User: What surface does this minibinder cover on its target, a plasmid stabilization system protein from Gimesia?

Target: MTFRVELSRRAETDIKGIYSYIRKHGPADPNAWKNGLEQKLANLEQFPEACSLAPENDYTREEIRQALYGPFRIVFTIREQRVFVISIRHAARRFLQNDEIDKIK

Starting binder: QSLGEMFLDEMDISLPELIILLKHYAKDSQFSEASKREIRRLLARAQRAERAGLGEEATKRVIRDILKKVEKLMERVNQ

This is the structural model for those sequences.
């Protein structure tokens, strides 16, 4: 019943970018932000299917879900016993396009 | 300034996308009923702005103002 959480290359880049942005423009602590994010990602190991559908789900073939972490959306899909994290996006960012989602596969 | 507000300077969500996001949040059980009522008010405001056909800069101001309020509601989800 435990899912394996995997980060896409895009999701890893998103985390580094957000971390660097917080570090540069603080006062927020980028390490506290990253630690909280890691805890939220670990929570997806248990019941990822309880997470709400993401807006991207309206036009994608795969079922796309999101978890909310502060002002960020953790956008992911579930395949078998795996949670594939597609992107970590601030709510102010545009939606992902089909080609951006398809590249994770 | 809040963490959410830091990223508003780089916003690129469109008004149609914001309307879709708010519709999803209005049905999302992670939000309290009070927060969902506020989300529905923000949704109505976004829809009125879309129907009004505002210019680009006025549209960005509406989006930014709505997102400031949404960010505060999203922060409540983790509490």
């Amino acid at each position: 019943m435990t899912f394996r959480v995997e980060l896409s290359r895009r999701a890893e880049t998103d985390i580094k970018g957000i971390y660097s942005y917080i570090r540069k423009h603080g006062p927020a602590d980028p390490n506290a932000w990253k630690n909280g994010l890691e805890q939220k990602l670990a929570n997806l190991e248990q019941f990822p299917e309880a997470c709400s559908l993401a807006p991207e789900n309206d036009y994608t073939r795969e079922e796309i879900r999101q978890a909310l972490y502060g002002p960020f959306r953790i956008v992911f899909t579930i395949r078998e016993q795996r949670v594939f994290v597609i992107s970590i996006r601030h709510a102010a960012r545009r939606f992902l396009q089909n080609d951006e989602i398809d590249k994770i596969k | 300034q809040s963490l959410g507000e830091m990223f508003l300077d780089e916003m690129d969500i469109s008004l149609p996308e914001l309307i879709i996001l708010l519709k999803h949040y209005a049905k999302d059980s992670q939000f309290s009923e009070a927060s969902k009522r506020e989300i529905r008010r923000l949704l109505a405001r976004a829809q009125r702005a879309e129907r009004a056909g505002l210019g680009e800069e006025a549209t960005k101001r509406v989006i930014r103002d709505i997102l400031k309020k949404v960010e505060k509601l999203m922060e409540r989800v983790n509490q």

Reply: It covers a broad, largely hydrophobic surface with charged edges. The binder's first helix lies against target I18, Y21, I22 and F72, and the following loop runs along target A92 to R94. Its second helix and the next loop reach target F95, P55 and L68, while its fourth helix sits by target P71. All structures and binding outcomes here are computational estimates, and none has been measured.

User: What does I13→Y + E17→V do?

Reply: It is expected to reduce affinity sharply. In the starting binder, I13 forms a backbone hydrogen bond with target A92, and E17 rests on target R94 and F95, bonding to the latter's backbone. The mutant cannot be placed reliably, so its contacts are unknown. Tyrosine may crowd the loop, and valine cannot supply a side-chain hydrogen bond.

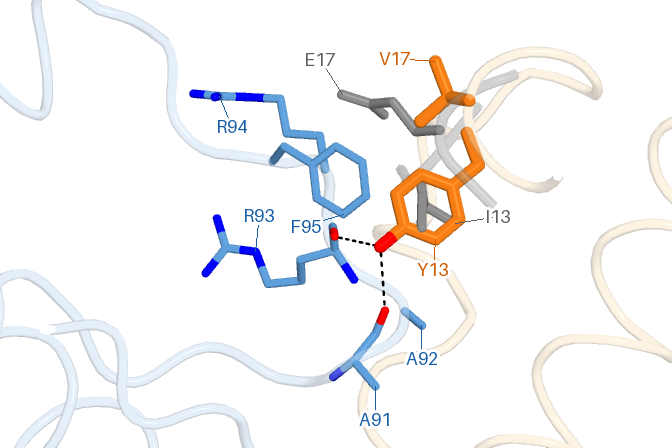
I13→Y + E17→V beside target A91 to F95, with old side chains gray, new ones orange and target residues blue. In every panel, a dashed line is a polar contact in that particular model; some don't hold up in repeat predictions, and the text doesn't count them.

User: And Q30→E + F31→I?

Reply: Predicted binding is improved, making this the best design so far. Both loop positions still touch target L68, but E30 adds a hydrogen bond to its backbone and a salt bridge to target K40. Pairing an acid with that lysine plausibly helps, though the two changes are not tested separately.

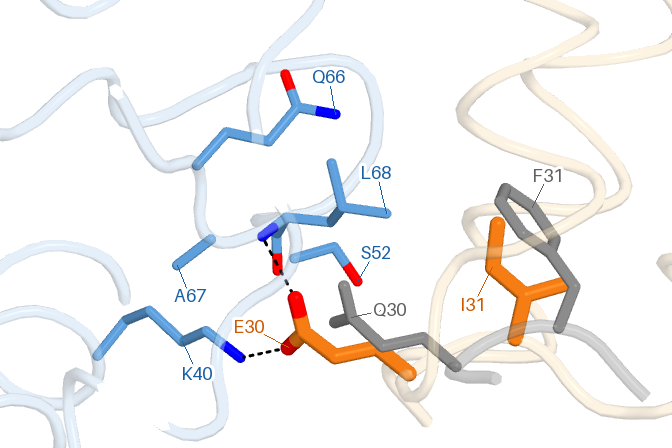
Q30→E + F31→I near target K40 and L68.

User: Building on that, what about F7→I + I13→M?

Reply: This mutant underperforms in silico. In the first helix, I7 keeps target Y21 and H90 but misses I18 and F72. M13 reaches target F95, yet both it and binder D12 lose their backbone bonds to target A92. The extra packing may be poor compensation for that backbone pairing.

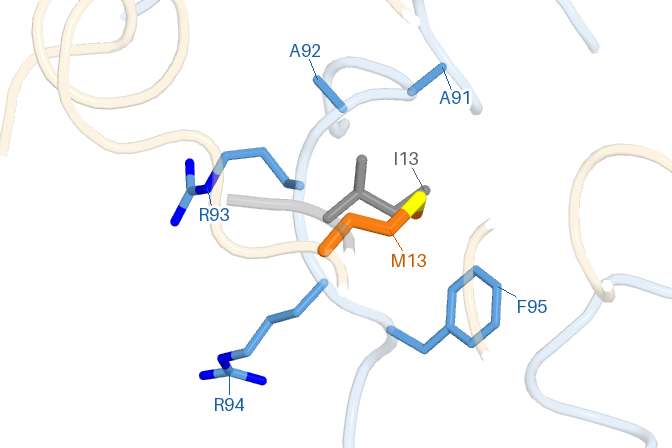
I13→M beside target A92 and F95.

User: How does M11→I + Y25→F + I31→F + E71→A fare?

Reply: It is predicted to stabilize the complex, and all four changes carry forward. Binder F25 and the restored F31 lie against target L68, as their predecessors do, while I11 and A71 largely withdraw from target A92 and P71, respectively. Elsewhere, binder L3, M6 and L21 pick up target P71, I22 and P55, in that order. Phenyl rings suit a leucine patch, but no single change can take the credit.

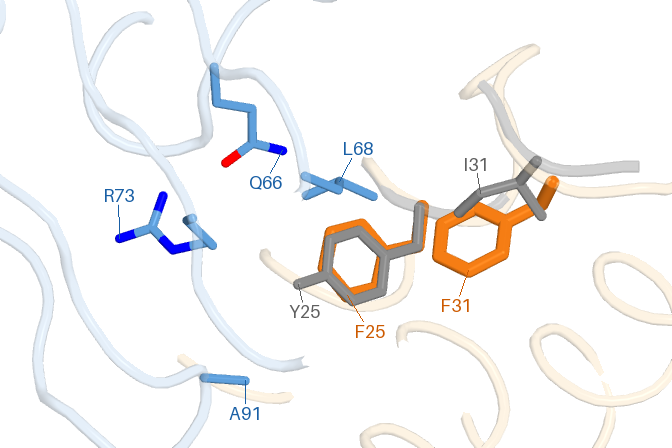
Y25→F + I31→F around target L68, with Q66, R73 and A91.

User: What happens with F7→Y + H24→Y?

Reply: Predicted binding is essentially unchanged, so neither change is kept. Binder Y7 trades target I18 and F72 for R93. In the second helix, Y24 loses histidine's hydrogen bond to the target L53 backbone, but spreads over L53 to P55 and still bonds to target D58. Gains and losses may cancel.

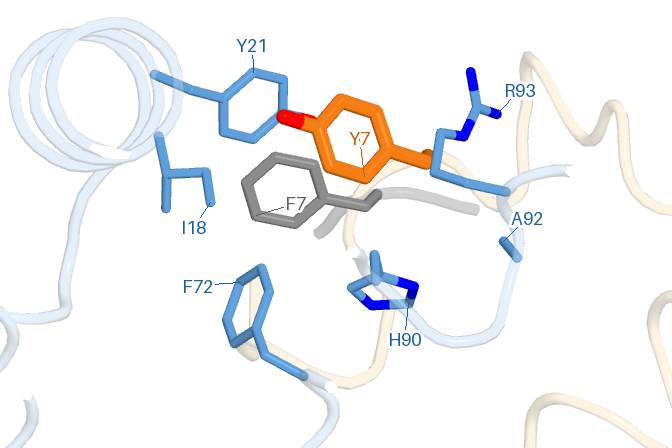
F7→Y among target I18, Y21, F72, H90 and R93.

User: Consider E10→Q + I13→P + E30→Q + V70→L.

Reply: That mutant is far less likely to bind, by the model. Binder position 10 loses its backbone bond to target R93, position 13 its backbone bond to target A92, and position 30 its salt bridge to target K40. Binder position 70 makes no lasting contact either way. Proline lacks a backbone NH and may distort this stretch of loop, which would also fit binder E17 letting go of target R94.

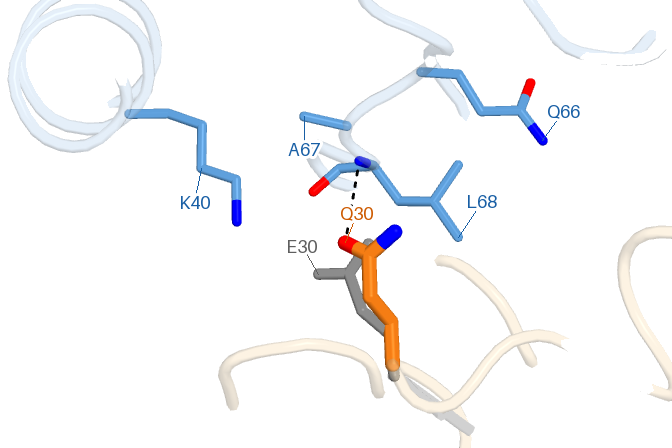
E30→Q near target K40 and L68.

User: What about M6→I + E17→M + L21→M + F25→L?

Reply: Expected affinity falls. Binder I6 holds target Y21 but loses I22 and H25. M17 still touches target F95, without glutamate's hydrogen bond or its contact with R94. M21 shifts from target P55 to A91, and L25 stays on target L68. The lost polar contact at binder position 17 is one plausible cost.

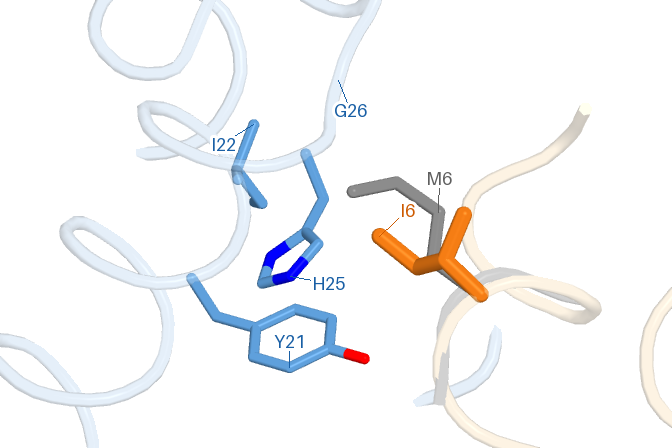
M6→I beside target Y21, I22 and H25.

User: And E10→G + D28→N?

Reply: The pair performs about the same in silico and is not adopted. Binder position 10 bonds to target R93 through its backbone, which glycine can also do. N28 preserves aspartate's hydrogen bond to target S52, suggesting that neither loop position needs its negative charge.

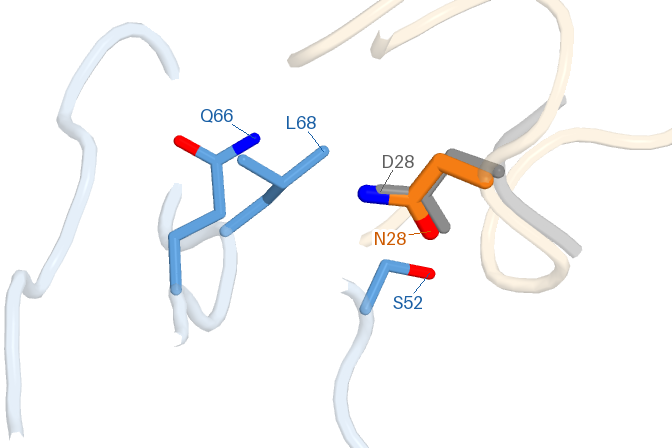
D28→N near target S52, Q66 and L68.

User: What does E10→R + N78→D give?

Reply: There is no clear shift in predicted binding. Binder R10 keeps the backbone bond to target R93 despite the reversed charge. In the fourth helix, N78 only grazes the target, whereas D78 forms a salt bridge with target K40 and bonds to the G70 backbone. The contacts do not explain why this brings no benefit.

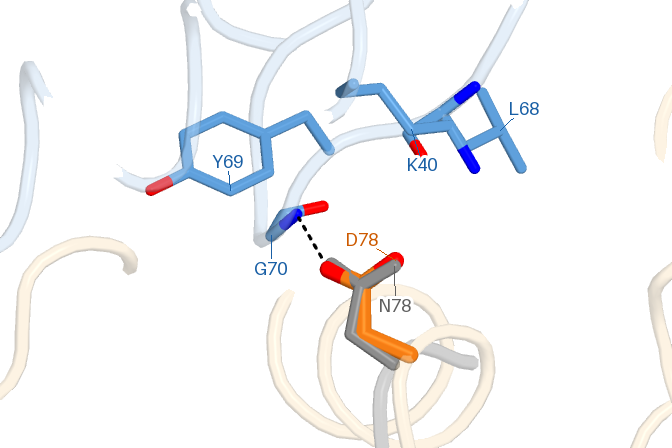
N78→D beside target K40 and L68 to G70.

User: How about D12→N + E17→D + L67→R + E75→G?

Reply: These changes are predicted to destabilize the complex. Binder N12 retains its hydrogen bonds but loses packing against target R93 and R94. D17 keeps only its packing on target F95, perhaps because aspartate is too short to bond as glutamate does. In the fourth helix, R67 gives up target A91, and G75 leaves target G70 and P71.

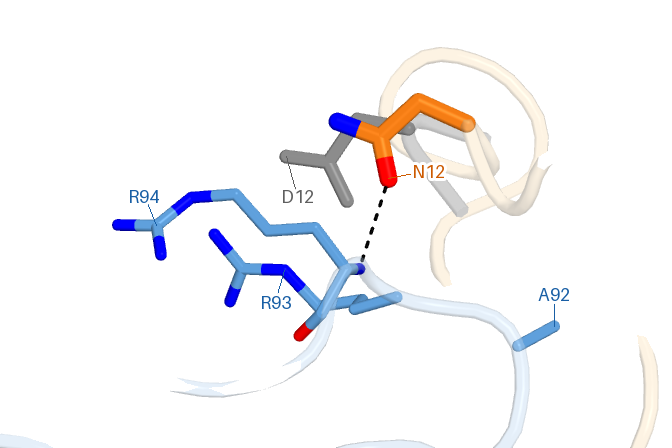
D12→N alongside target A92, R93 and R94.

User: What comes of M6→S + I11→T?

Reply: Modelled affinity holds level, and the best design so far stands. Binder S6 loses target I22 and H25 but keeps its packing and backbone bond with Y21, while T11 settles onto target A92. Methionine's long reach at binder position 6 seems dispensable here.

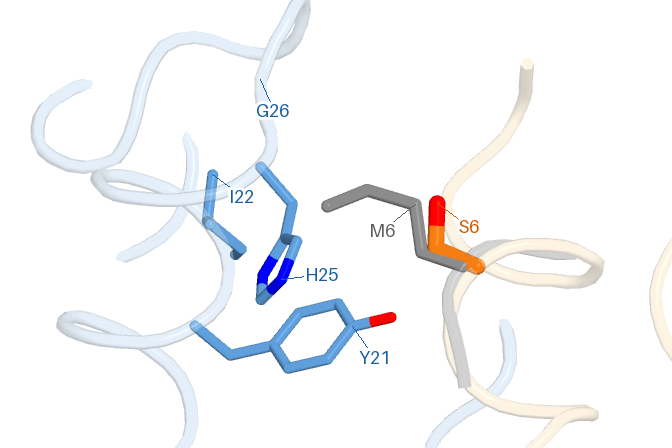
M6→S near target Y21, I22 and H25.

User: And D12→T + I13→V?

Reply: This mutant is about as likely to bind, by the model. Both new residues preserve the backbone bonds to target A92, and T12 still bonds to target R94, though it loses contact with R93. Valine is beta-branched like isoleucine and probably supports the same extended backbone.

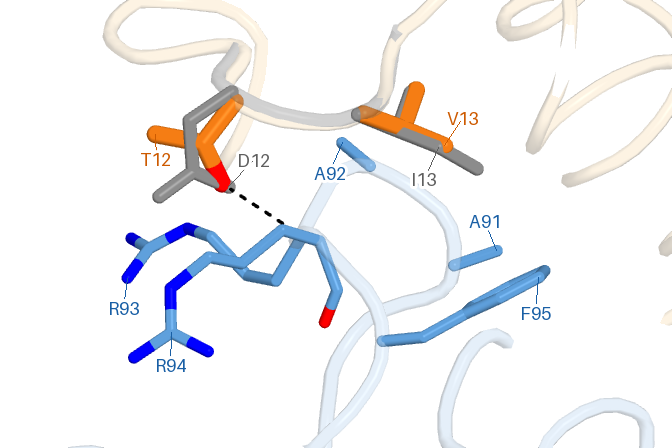
D12→T + I13→V along target A91 to F95.

User: What is the effect of H24→Y + E30→V?

Reply: Predicted binding hardly moves, so neither carries forward. Binder Y24 again covers target L53 to P55 and bonds to D58. V30 loses the salt bridge to target K40 and the hydrogen bond to L68. Those links appear not to be essential, unless the tyrosine is making up for them.

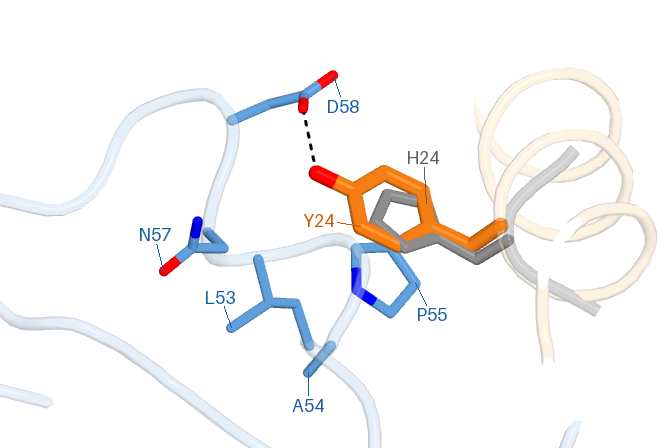
H24→Y beside target L53, A54, P55 and D58.

User: How does F7→M + E10→P do?

Reply: It is expected to enhance affinity and becomes the best design so far. Binder M7 keeps phenylalanine's contacts with target I18, Y21 and F72, though not H90. P10 retains the backbone bond to target R93 and now packs against it, while the backbones of binder M7, L8 and D9 gain bonds to that arginine. Flexible methionine and rigid proline may together shape a turn whose carbonyls face its positive charge.

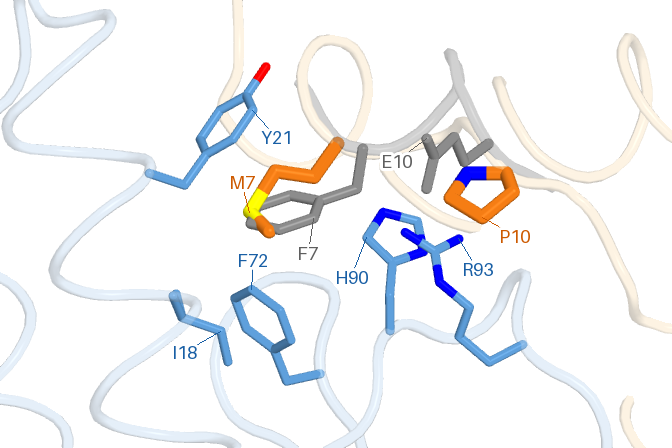
F7→M + E10→P with target I18, Y21, F72, H90 and R93.

User: From there, what about L8→A + E17→R + E30→Q + N78→T?

Reply: Predicted binding is greatly reduced. Binder A8 keeps its backbone bond to target R93, but R17 loses target R94 and the hydrogen bond to F95. Q30 gives up the salt bridge to target K40, and T78 loses the contacts that N78 now makes with target Y69 and G70. Repulsion between binder R17 and target R94 may contribute.

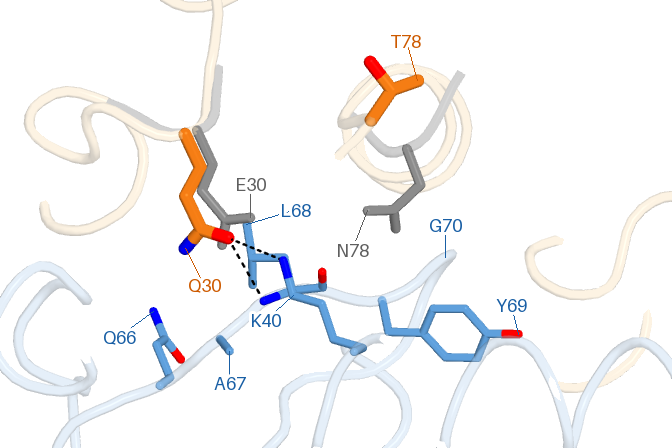
E30→Q + N78→T near target K40 and L68 to G70.

User: And I20→Y + F25→H + E30→M + M74→I?

Reply: The mutant underperforms by a wide margin in silico. Binder Y20 gains a hydrogen bond to target D58, but H25 sets a more polar ring against target L68, and M30 keeps only its packing there. I74 moves from target P71, F72 and A91 to L68 and G70. Binder L3 also leaves target I22 and F72, suggesting that the disturbance spreads to the first helix.

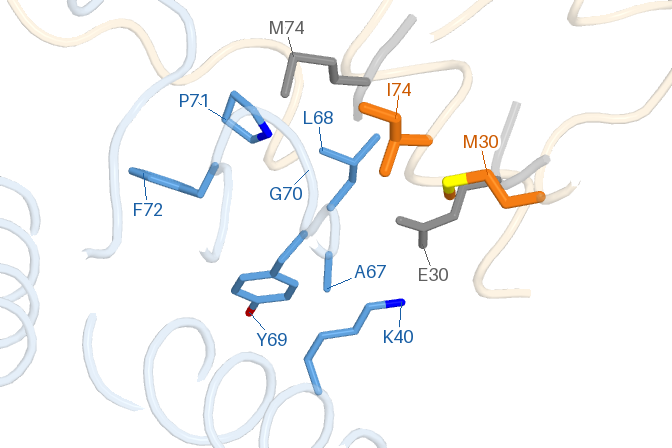
M74→I + E30→M near target K40, L68, G70, P71 and F72.

User: What happens with I13→V + H24→F + L67→V + M74→F?

Reply: The model predicts a strongly destabilized complex. Binder V13 keeps its bond to target A92, but V67 scarcely reaches that residue, and F74 trades target F72 and A91 for G70. F24 loses the hydrogen bonds to target L53 and D58 and moves toward S52, Q66 and L68. Since tyrosine is tolerated at this position, the missing polar group is a reasonable suspect.

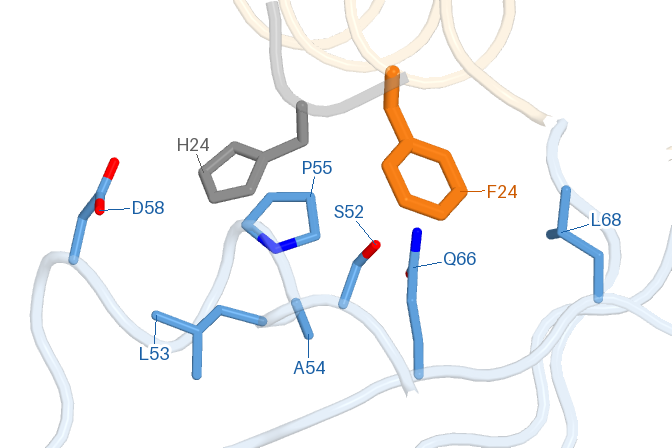
H24→F among target S52, L53, D58, Q66 and L68.

User: What does L3→K + M7→T + P10→E + H24→Y do?

Reply: It is expected to reduce affinity. Binder K3 leaves target I22 and F72, and T7 loses I18 and F72 and only brushes Y21. E10 forms a salt bridge with target R93, and Y24 keeps a bond to target D58. Polar residues at binder positions 3 and 7 probably sacrifice more hydrophobic packing than the charge pairing repays.

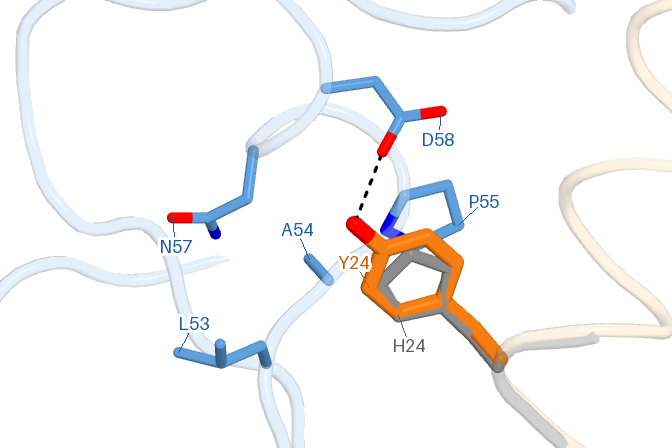
H24→Y near target L53, P55 and D58.

User: Which design is best overall, and what does this target want from a binder?

Reply: The best carries F7→M + E10→P + M11→I + Y25→F + Q30→E + E71→A. It far outperforms the start in silico, and its interface is predicted with confidence.

Final binder: QSLGEMMLDPIDISLPELIILLKHFAKDSEFSEASKREIRRLLARAQRAERAGLGEEATKRVIRDILKKVAKLMERVNQ

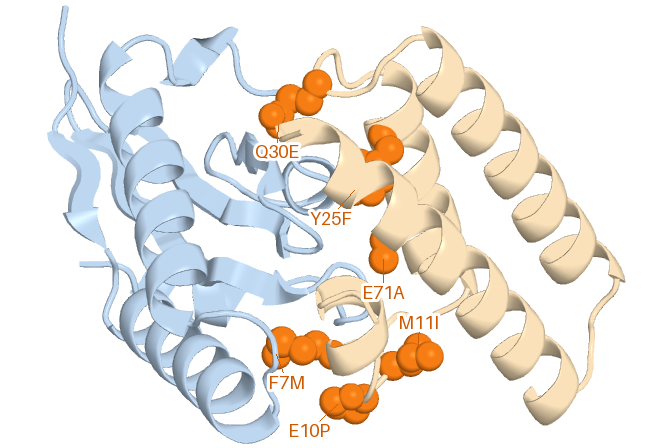
The final complex, with the target pale blue, the binder pale orange and side chains that differ from the start as orange spheres.

Because the changes come in groups, preferences at single positions are inferences. The predictions favor leucine at binder position 3 and methionine or an aromatic residue at 7, over the hydrophobic patch around target Y21 and F72. They also favor a loop whose backbone bonds to target R93 and A92, best seen with binder M7 and P10 together, and with isoleucine or valine at 13.

Further along the binder, they favor glutamate at 17 against target R94 and F95, histidine or tyrosine at 24 to bond with target D58, nonpolar side chains at 25 and 31 on target L68, and methionine at 74 by target P71 and F72. Binder E30 complements target K40 but appears replaceable.

The predictions argue against tyrosine, methionine or proline at binder position 13, replacing E17, removing the hydrogen-bonding group at 24, and putting lysine at 3 or a short branched residue at 7. An added salt bridge is not reliably a predicted gain, so preserving the hydrophobic packing and backbone bonds comes first.